Designing an antibody Fv against ribosomal silencing factor RsfS

Target, RsfS: MRDLAVAALEDAKGQDIQVIDLADRSSFADYMIIVSGTSTRQVKAMSDRLIDNVRAHGIRPLGVEGAREAEWILVDLADVVVHLMLPQTRAFYNLEKLWAAPPASRSLRA

Starting Fv, with VH and VL each numbered sequentially: VH: EVQLVESGGGLVQPGGSLRLSCAASGYRFSFYDIHWVRQAPGKGLEWIGGIALSFGYTIFSPKFKGRFTISADTSKNTAYLQMNSLRAEDTAVYYCARAFPLQPFDYWGQGTLVTVSS VL: DIQMTQSPSSLSASVGDRVTITCRASSSDISDKFHWYQQKPGKAPKLLIYSTDTLQSGVPSRFSGSRSGTDFTLTISSLQPEDFATYYCQQLDSSSRVRTFGQGTKVEIK

Backbone model:
């Protein structure tokens, strides 16, 4: 799922794609993907392409939010959650800082 | 089905405290904001504040900052409104409502009545 | 500091009438993040219109929203008996995330 979503976003010309491993914070998903679009139109188009791509692989999203205004769209793919945002919205809310695990998120290697 | 259910309302004396709960179901709780809105008898809607679970912060109407706190327990899909130093003017029906960030309140609970009276 | 002045505070109208409710914002910097809610006696509010002019799913097409400068308008083109309710506007200031409700307009059927 993660790789399929990233490929779809890259194909849709998504900017600054960041994948966050949520394993240590795993109450709701395994991965969070954050991507920027240059306009609300591109954000919407990326969302539509992502949804079409996962459906073509037999997967139905659990939810899609924010698609009407497209300043920030969430696509819930269960184990993967995708946030598609305008750059200023992304910078203001800074989900990467909140959810990103440091490289040492593996506190024990035993 | 998205559902929000408030609880914890009741009669309380002035100066008392009360914690309201908003139990959410039918959606991925952590991706949405939960807001609290109150309505005094015969009066309009008044926004209290909200908790942005995706961002990990609370925001309040300037009027309510200080006496009220908002929290959540994501393991129970529940948001809370802690009210302290209650006054008669805090008598109202208290609603919780869901919103995707920067979006309107698309689902509301049924409300829970808080009465502050001696 | 954005204030919402909703008018009228109440009105009486007959079934079939065109009803117009206005919210005026105190600042010209208001975004299109402006919403309308309907509340029937003893019930929770219900979202009618969001982002100025977009109908929520399941809302009859007789409801519409519009904007002129700092004036936001809810229109009911042909009032029905089930439209007896109180209507509230709401503005979201996306920079502060503060939400403000208008004082409400009670619509009574003659």
């Amino acid at each position: 799922m993660r790789d399929l979503a990233v490929a779809a976003l890259e194909d849709a010309k998504g900017q600054d794609i960041q994948v966050i491993d949520l394993a240590d914070r795993s109450s709701f998903a395994d991965y969070m993907i954050i991507v920027s679009g240059t306009s609300t139109r591109q954000v919407k188009a990326m969302s539509d392409r992502l949804i079409d791509n996962v459906r073509a692989h037999g997967i139905r999203p659990l939810g899609v939010e924010g698609a009407r205004e497209a300043e920030w769209i969430l696509v819930d793919l269960a184990d993967v959650v995708v946030h598609l945002m305008l750059p200023q919205t992304r910078a203001f809310y800074n989900l990467e800082k909140l959810w990103a695990a440091p490289p040492a998120s593996r506190s024990l290697r035993a | 089905e998205v559902q929000l259910v408030e609880s914890g309302g009741g009669l309380v004396q002035p100066g008392g405290s009360l914690r309201l709960s908003c139990a959410a179901s039918g959606y991925r709780f952590s991706f949405y904001d939960i807001h609290w809105v109150r309505q005094a008898p015969g009066k309009g809607l008044e926004w209290i504040g909200g908790i942005a679970l995706s961002f990990g912060y609370t925001i309040f109407s300037p009027k309510f900052k200080g006496r009220f706190t908002i929290s959540a327990d994501t393991s129970k899909n529940t948001a809370y409104l802690q009210m302290n130093s209650l006054r008669a003017e805090d008598t109202a029906v208290y609603y919780c409502a869901r919103a995707f960030p920067l979006q309107p309140f698309d689902y509301w609970g049924q409300g829970t009545l808080v009465t502050v009276s001696s | 500091d954005i204030q919402m002045t909703q008018s009228p505070s109440s009105l009486s109208a007959s079934v079939g009438d065109r009803v117009t409710i206005t919210c005026r914002a105190s600042s010209s910097d208001i975004s299109d993040k402006f919403h309308w809610y309907q509340q029937k006696p003893g019930k929770a509010p219900k979202l009618l219109i969001y982002s100025t002019d977009t109908l929520q799913s399941g809302v009859p097409s007789r409801f519409s929203g519009s904007r002129s400068g700092t004036d936001f308008t809810l229109t009911i083109s042909s009032l029905q008996p089930e439209d007896f309710a109180t209507y509230y506007c709401q503005q979201l200031d996306s920079s502060s995330r503060v939400r403000t409700f208008g004082q409400g307009t009670k619509v009574e059927i003659k």

All structures and binding outcomes here are computational predictions, and none comes from an experiment.

1. With VH p.Tyr57Phe, predicted binding is essentially unchanged. Removing the hydroxyl turns a glancing contact with target Tyr93 into packing, but VH Gln103 loses its hydrogen bond to target Glu69 and VL Thr54 leaves target Arg68. Gain and losses may cancel. The starting design remains the parent.

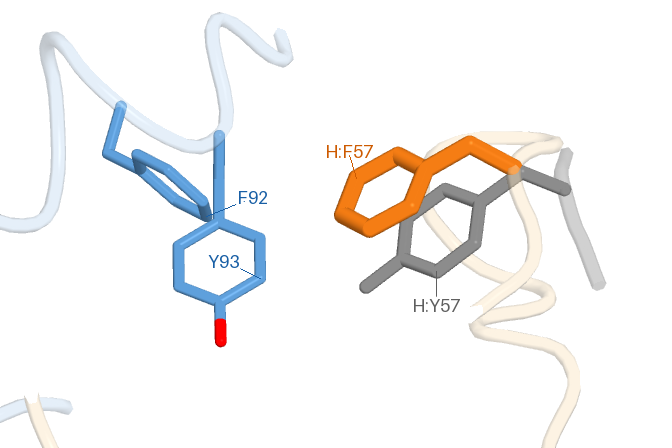
VH p.Tyr57Phe beside target Phe92 and Tyr93, with the old side chain gray, the new one orange and target residues blue. Here and below, any dashes link polar atoms that lie close in one sampled model; a bond that most other predictions lack is treated as absent in the text.

2. The variant with VH p.Ser30Asn and p.Tyr57Lys outperforms the parent in silico. Asn30 rests against target Phe28 as the serine did, while Lys57 gives up a marginal contact with target Tyr93 and finds no lasting partner. These contacts do not explain the gain. Both replacements enter the new parent.

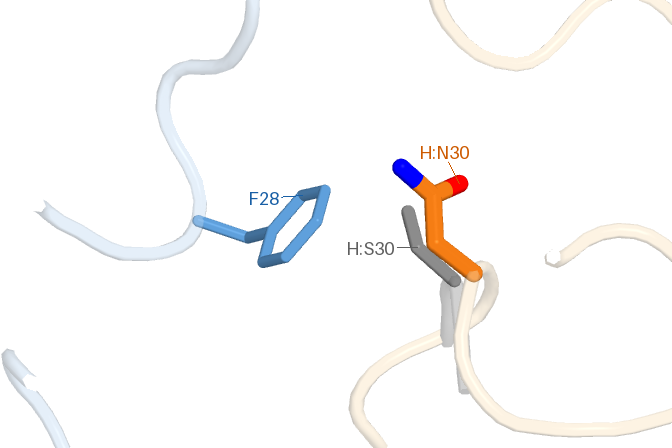
VH p.Ser30Asn beside target Phe28.

3. Combining VH p.Phe55Met with VL p.Lys33Phe greatly reduces predicted binding, and the complex cannot be modelled reliably. In the parent, VH Phe55 lies against target Trp72, Tyr93 and Leu95, and VL Lys33 forms salt bridges with target Glu69 and Glu71. Losing the ring or the charge could be responsible. Neither replacement is kept.

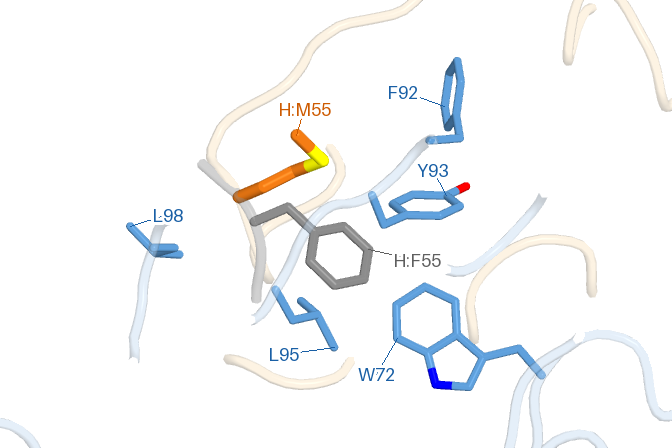
VH p.Phe55Met with target Trp72, Tyr93 and Leu95.

4. The pair VH p.Phe31Val and p.Leu53Phe scores far below the parent, with no dependable binding geometry. Phe31 had covered target Phe28, Leu74 and Val81, whereas Leu53 had no regular partner. Valine may be too short for this hydrophobic patch, although the added bulk at VH 53 could also matter. The parent stays.

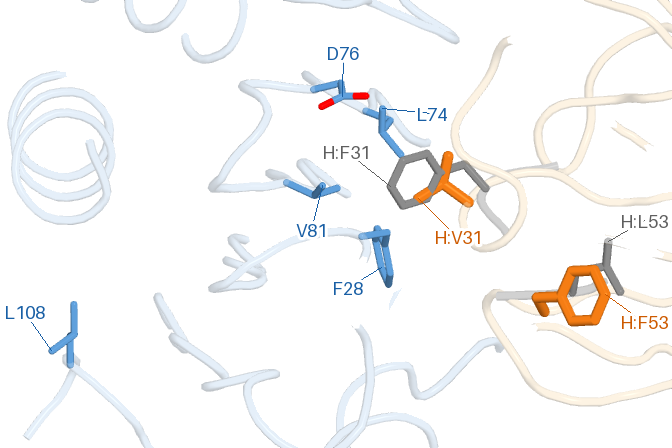
VH p.Phe31Val and p.Leu53Phe near target Phe28, Leu74, Val81 and Leu108.

5. Together, VH p.Phe100Glu and VL p.Tyr50Trp are predicted to be severely damaging, leaving the Fv's placement uncertain. The parent's Phe100, in CDR-H3, spans target Glu65, Gly66, Trp72 and Leu74, and its framework Tyr50 meets target Arg68. A carboxylate plausibly suits neither the hydrophobic residues nor Glu65, but its effect is not isolated. Both are discarded.

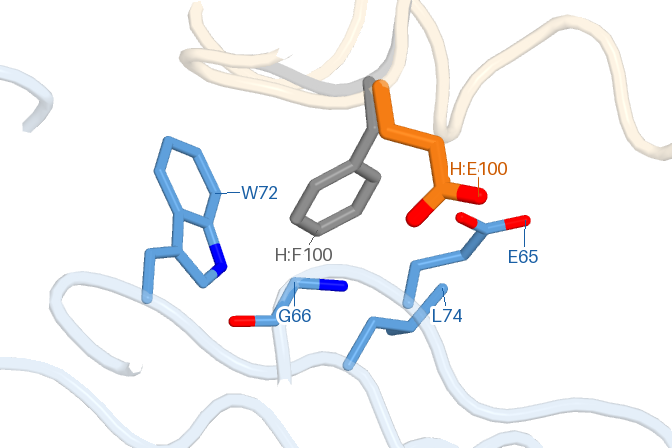
VH p.Phe100Glu overlaid on the parent's pose, with target Glu65, Gly66, Trp72 and Leu74.

6. A variant carrying VH p.Phe100Ile with VL p.Asp53Gln, p.Thr54Gln and p.Arg97Ile underperforms badly in silico and yields no trustworthy complex. Isoleucine remains hydrophobic but lacks the flat ring of Phe100. The replacements also disturb Thr54, which hydrogen-bonded to target Arg68, and Arg97, which lay against target Phe92 and Tyr93. Blame cannot be assigned, and the parent stands.

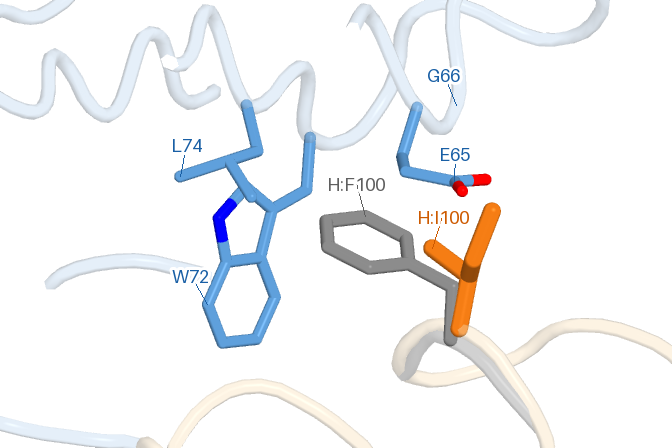
VH p.Phe100Ile overlaid on the parent's pose, with target Glu65, Gly66, Trp72 and Leu74.

7. With VH p.Asn30Val, p.Tyr32Phe, p.Phe100Asn and p.Leu102Pro, predicted binding is sharply reduced and the arrangement is unresolved. The variant removes the Phe100 ring and the hydroxyl of Tyr32, which hydrogen-bonded to target Glu65. Proline may also distort CDR-H3 where Leu102 met target Glu71. None is retained.

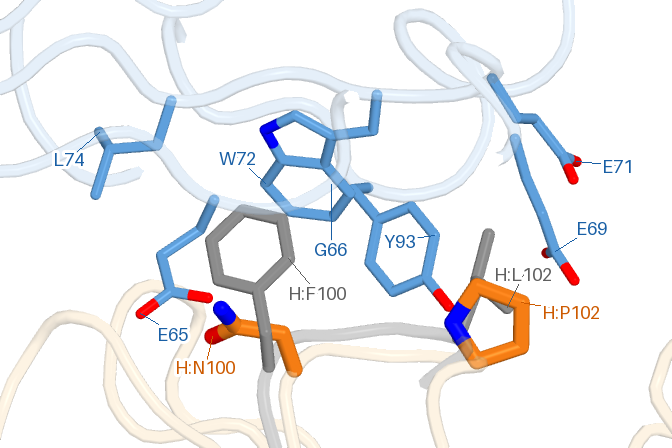
VH p.Phe100Asn and p.Leu102Pro overlaid on the parent's pose, with target Glu65, Glu71, Trp72 and Leu74.

8. VH p.Ala52Asn is predicted to be strongly advantageous. Alanine had no persistent contact, while asparagine reaches target Tyr93. Nearby, VH Phe55 adds target Met32 and His83, and VH Lys57 meets target Phe92. The slightly longer, polar side chain may seat CDR-H2 more closely, outweighing the contacts that VL Lys33 and Ser51 lose with target Glu69. This becomes the parent.

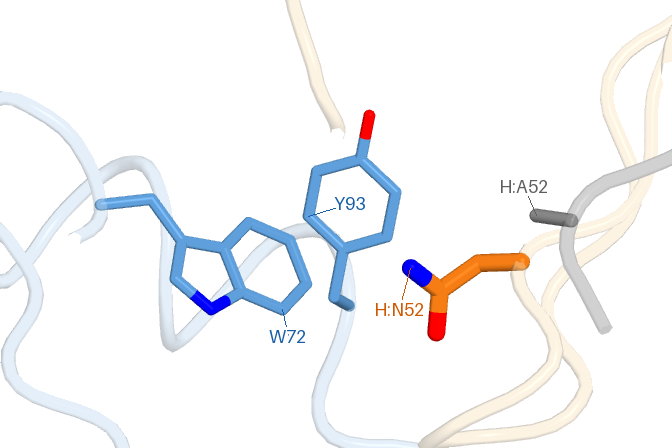
VH p.Ala52Asn beside target Trp72 and Tyr93.

9. The set VH p.Arg28Gly, p.Leu53Ser, p.Ser54Pro and p.Thr58Asn scores far below the parent and gives no credible docking. Glycine cannot reproduce Arg28's salt bridge to target Asp76 or its hydrogen bond to the target Phe28 backbone. Proline may disrupt Ser54's backbone hydrogen bond to target Trp99, and Leu53 and Thr58 had touched target Leu108 and Ala110, respectively. Any of these could matter, and the set is dropped.

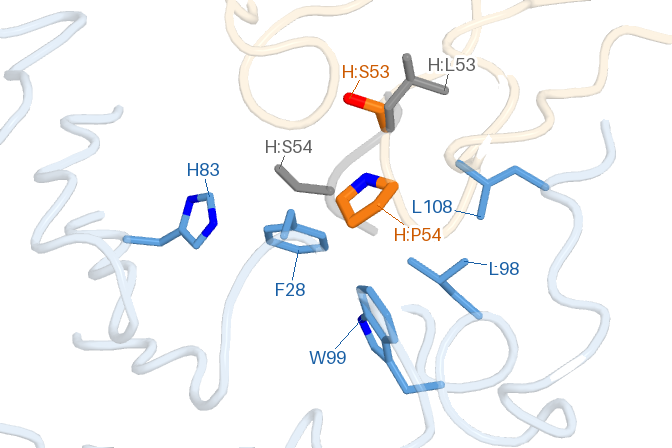
VH p.Ser54Pro and p.Leu53Ser overlaid on the parent's pose, with target Phe28, Trp99 and Leu108.

10. Predicted binding falls steeply with VH p.Ile51Thr, p.Phe55Met, p.Phe100Tyr and p.Leu102Ile. Thr51 loses target Leu108, and Met55 keeps target Trp72 and Tyr93 and adds Leu95, but gives up Met32, Ile34, His83 and Met85. VH Asn52 also leaves target Tyr93. New hydrogen bonds from Tyr100 to target Trp72 and the Leu74 backbone apparently cannot compensate for a shifted CDR-H2. The parent is retained.

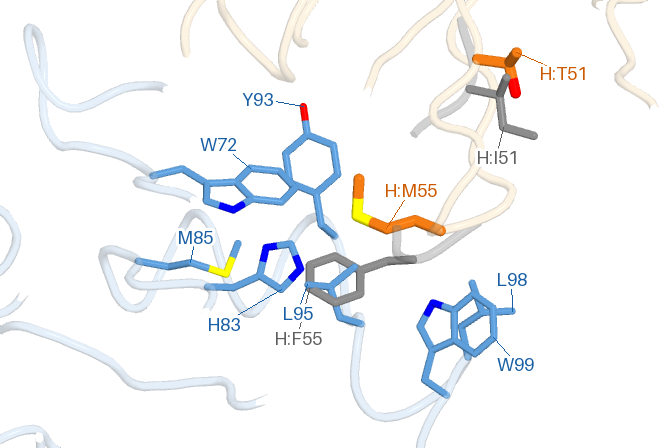
VH p.Phe55Met and p.Ile51Thr with target Trp72, His83, Met85, Tyr93 and Leu95.

11. The combination of VH p.Asn30Ser and p.Phe55Val with VL p.Lys33Ser and p.Arg97Tyr scores above the parent. Ser30 only grazes target Phe28, and Val55 touches just target Leu95. Ser33 trades a salt bridge with target Glu71 for a hydrogen bond to Glu69, while Tyr97 keeps target Phe92 but loses a hydrogen bond to Thr89. VL Ser51 gains a backbone hydrogen bond to target Arg68, and VH Ile51 reaches target Ala110. A better VL fit may offset the lost packing, though no replacement can be credited alone. All four carry forward.

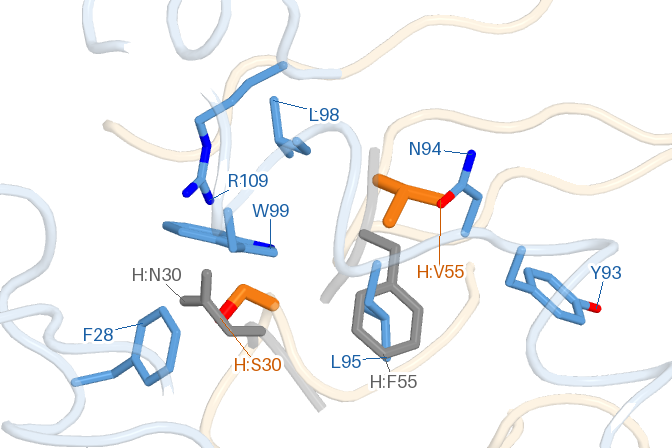
VH p.Phe55Val and p.Asn30Ser with target Phe28, Tyr93, Leu95 and Trp99.

12. VL p.Ser51Asp is predicted to be highly damaging. Serine hydrogen-bonded to both target Arg68 and Glu69. Aspartate forms a salt bridge with Arg68 but brings its negative charge close to Glu69, which also loses its hydrogen bond from VL Ser33. Repulsion probably outweighs the new ion pair, so serine stays.

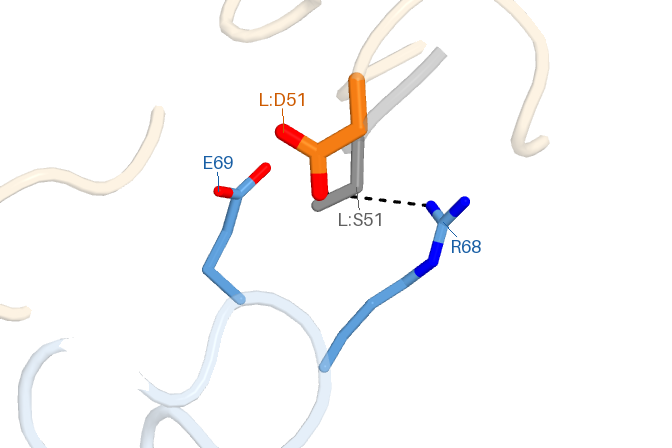
VL p.Ser51Asp beside target Arg68 and Glu69.

13. With VH p.Leu102Asn and VL p.Asp53Trp, the variant underperforms in silico. Asn102 substitutes a hydrogen bond to target Tyr93 for leucine's packing against Glu71 and Tyr93. Trp53 abandons aspartate's salt bridge to target Arg68, from which VL Ser51 also separates. Either loss could account for the decline, and neither replacement is adopted.

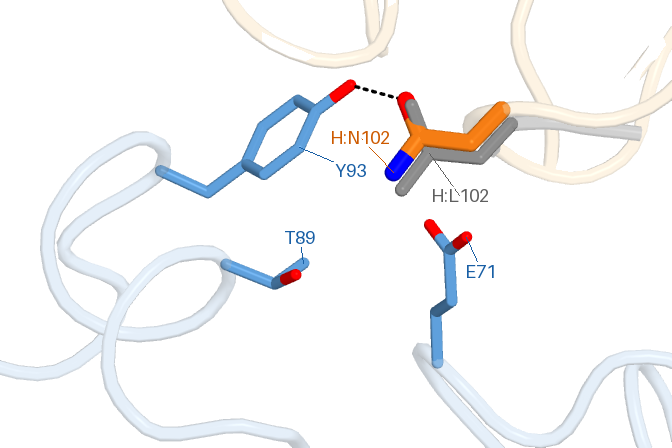
VH p.Leu102Asn with target Glu71, Thr89 and Tyr93.

14. Predicted binding is reduced by VH p.Phe31Tyr together with VL p.Phe34Met, p.Tyr50Arg and p.Tyr97Pro. Tyr31 preserves the hydrophobic contacts and adds target Asp76, Arg50 exchanges packing against target Arg68 for a salt bridge with Glu69, and Pro97 still meets target Phe92. The cost may lie elsewhere, as VH Arg28 loses its hydrogen bond to the target Phe28 backbone and VH Leu102 leaves target Tyr93. The parent stays.

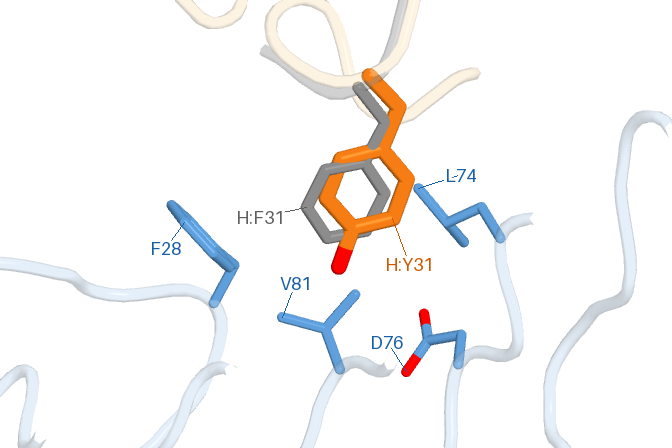
VH p.Phe31Tyr with target Phe28, Leu74, Asp76 and Val81.

15. The pair VH p.Tyr32Gln and VL p.Asp53Glu scores well below the parent, by a wide margin. Gln32 hardly reaches target Glu65, where tyrosine both packed and hydrogen-bonded. Glu53 keeps the charge of aspartate yet loses the salt bridge to target Arg68, suggesting that length and geometry count as well. Both are rejected.

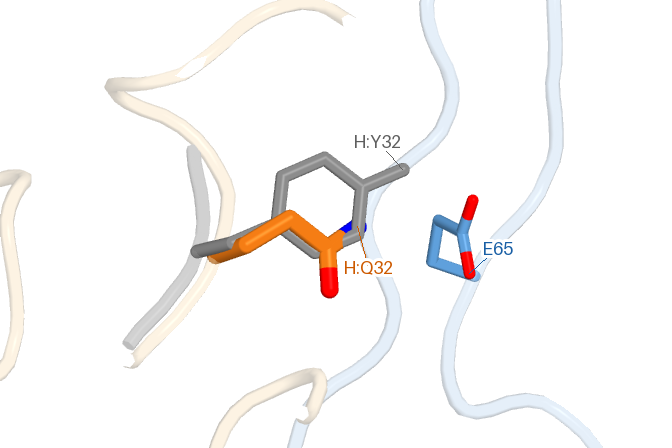
VH p.Tyr32Gln beside target Glu65.

16. Introducing VH p.Ser30Val and p.Phe31Ile greatly reduces predicted binding. Val30 makes fuller contact with target Phe28, but Ile31 holds only target Leu74, losing Phe28 and Val81. As with the earlier valine at VH 31, a branched side chain seems unable to cover the patch, though neither was tried alone. The parent is kept.

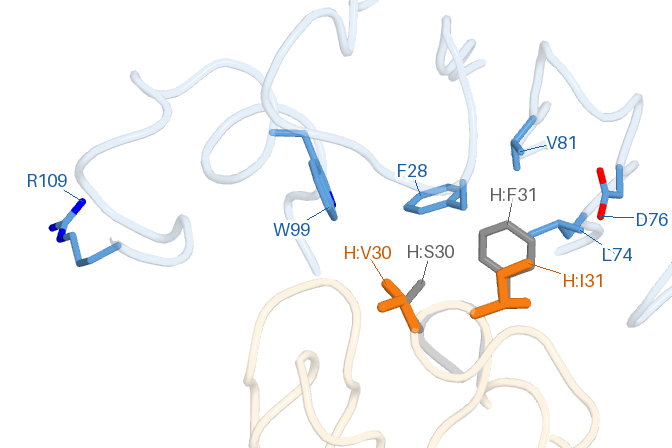
VH p.Phe31Ile and p.Ser30Val with target Phe28, Leu74 and Val81.

17. The variant with VH p.Tyr32Glu and p.Ser54Arg plus VL p.Ser33Asn and p.Phe34Gly underperforms heavily in silico. Glu32 places a like charge beside target Glu65. Arg54 lies against target Trp72 and Leu74 without serine's backbone hydrogen bond to Trp99, perhaps crowding VH Phe100, which loses Trp72. Asn33 also forfeits the hydrogen bond to target Glu69. None carries forward.

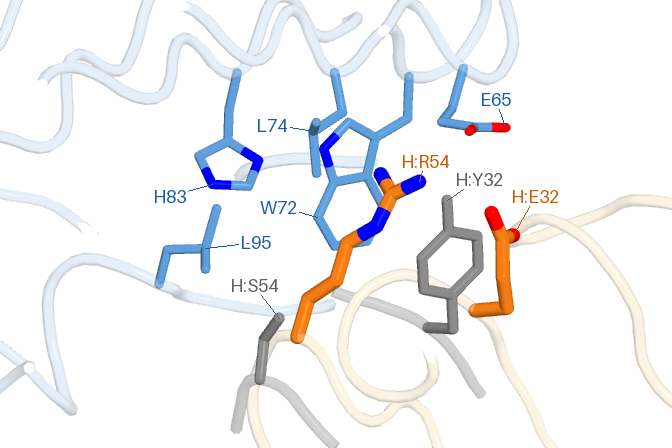
VH p.Ser54Arg and p.Tyr32Glu with target Glu65, Trp72 and Leu74.

18. VH p.Asn52Tyr is predicted to be very damaging. Tyrosine contacts target Tyr93 as asparagine did, and VH Val55 now does too, but VH Ile51 loses target Ala110. These small shifts hardly explain the drop; the ring may be too bulky for CDR-H2 to sit well. Asparagine stays.

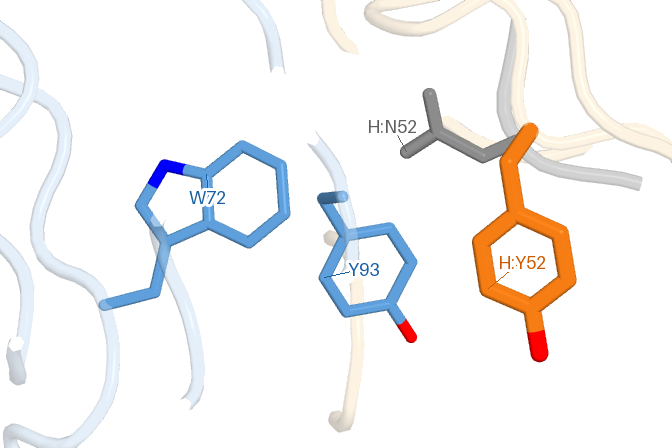
VH p.Asn52Tyr beside target Trp72 and Tyr93.

The best design is variant 11, which has a confidently modelled interface and scores far above the start. It carries VH p.Ala52Asn, p.Phe55Val and p.Tyr57Lys with VL p.Lys33Ser and p.Arg97Tyr, while VH 30 is back to serine.

Final Fv: VH: EVQLVESGGGLVQPGGSLRLSCAASGYRFSFYDIHWVRQAPGKGLEWIGGINLSVGKTIFSPKFKGRFTISADTSKNTAYLQMNSLRAEDTAVYYCARAFPLQPFDYWGQGTLVTVSS VL: DIQMTQSPSSLSASVGDRVTITCRASSSDISDSFHWYQQKPGKAPKLLIYSTDTLQSGVPSRFSGSRSGTDFTLTISSLQPEDFATYYCQQLDSSSYVRTFGQGTKVEIK

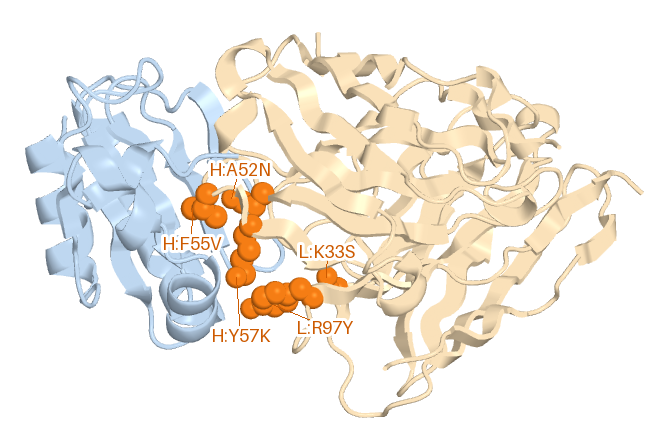
The final complex, with RsfS pale blue, the Fv pale orange and side chains that differ from the start as orange spheres.

The predictions favor aromatic rings over the target's hydrophobic surface, with VH Phe31 on Phe28, Leu74 and Val81, and VH Phe100 on Trp72 and Leu74. They also favor keeping VH Tyr32 at target Glu65, VH Arg28 at Asp76, VH Ser54 at Trp99, VH Leu102 at Tyr93 and VL Asp53 at Arg68. These preferences rest on variants with several replacements, as does the acceptance of a small VH Val55 at target Leu95 and of VL Tyr97 at Phe92.

The clearest evidence comes from single replacements. Beside target Tyr93, VH 52 favors a modest polar asparagine over alanine or tyrosine. At target Arg68 and Glu69, VL 51 favors a neutral serine, able to hydrogen-bond to both, over aspartate. The predictions argue against carboxylates next to target Glu69 and probably Glu65, against bulk at VH 52, and against giving up the rings at VH 31, 32 and 100.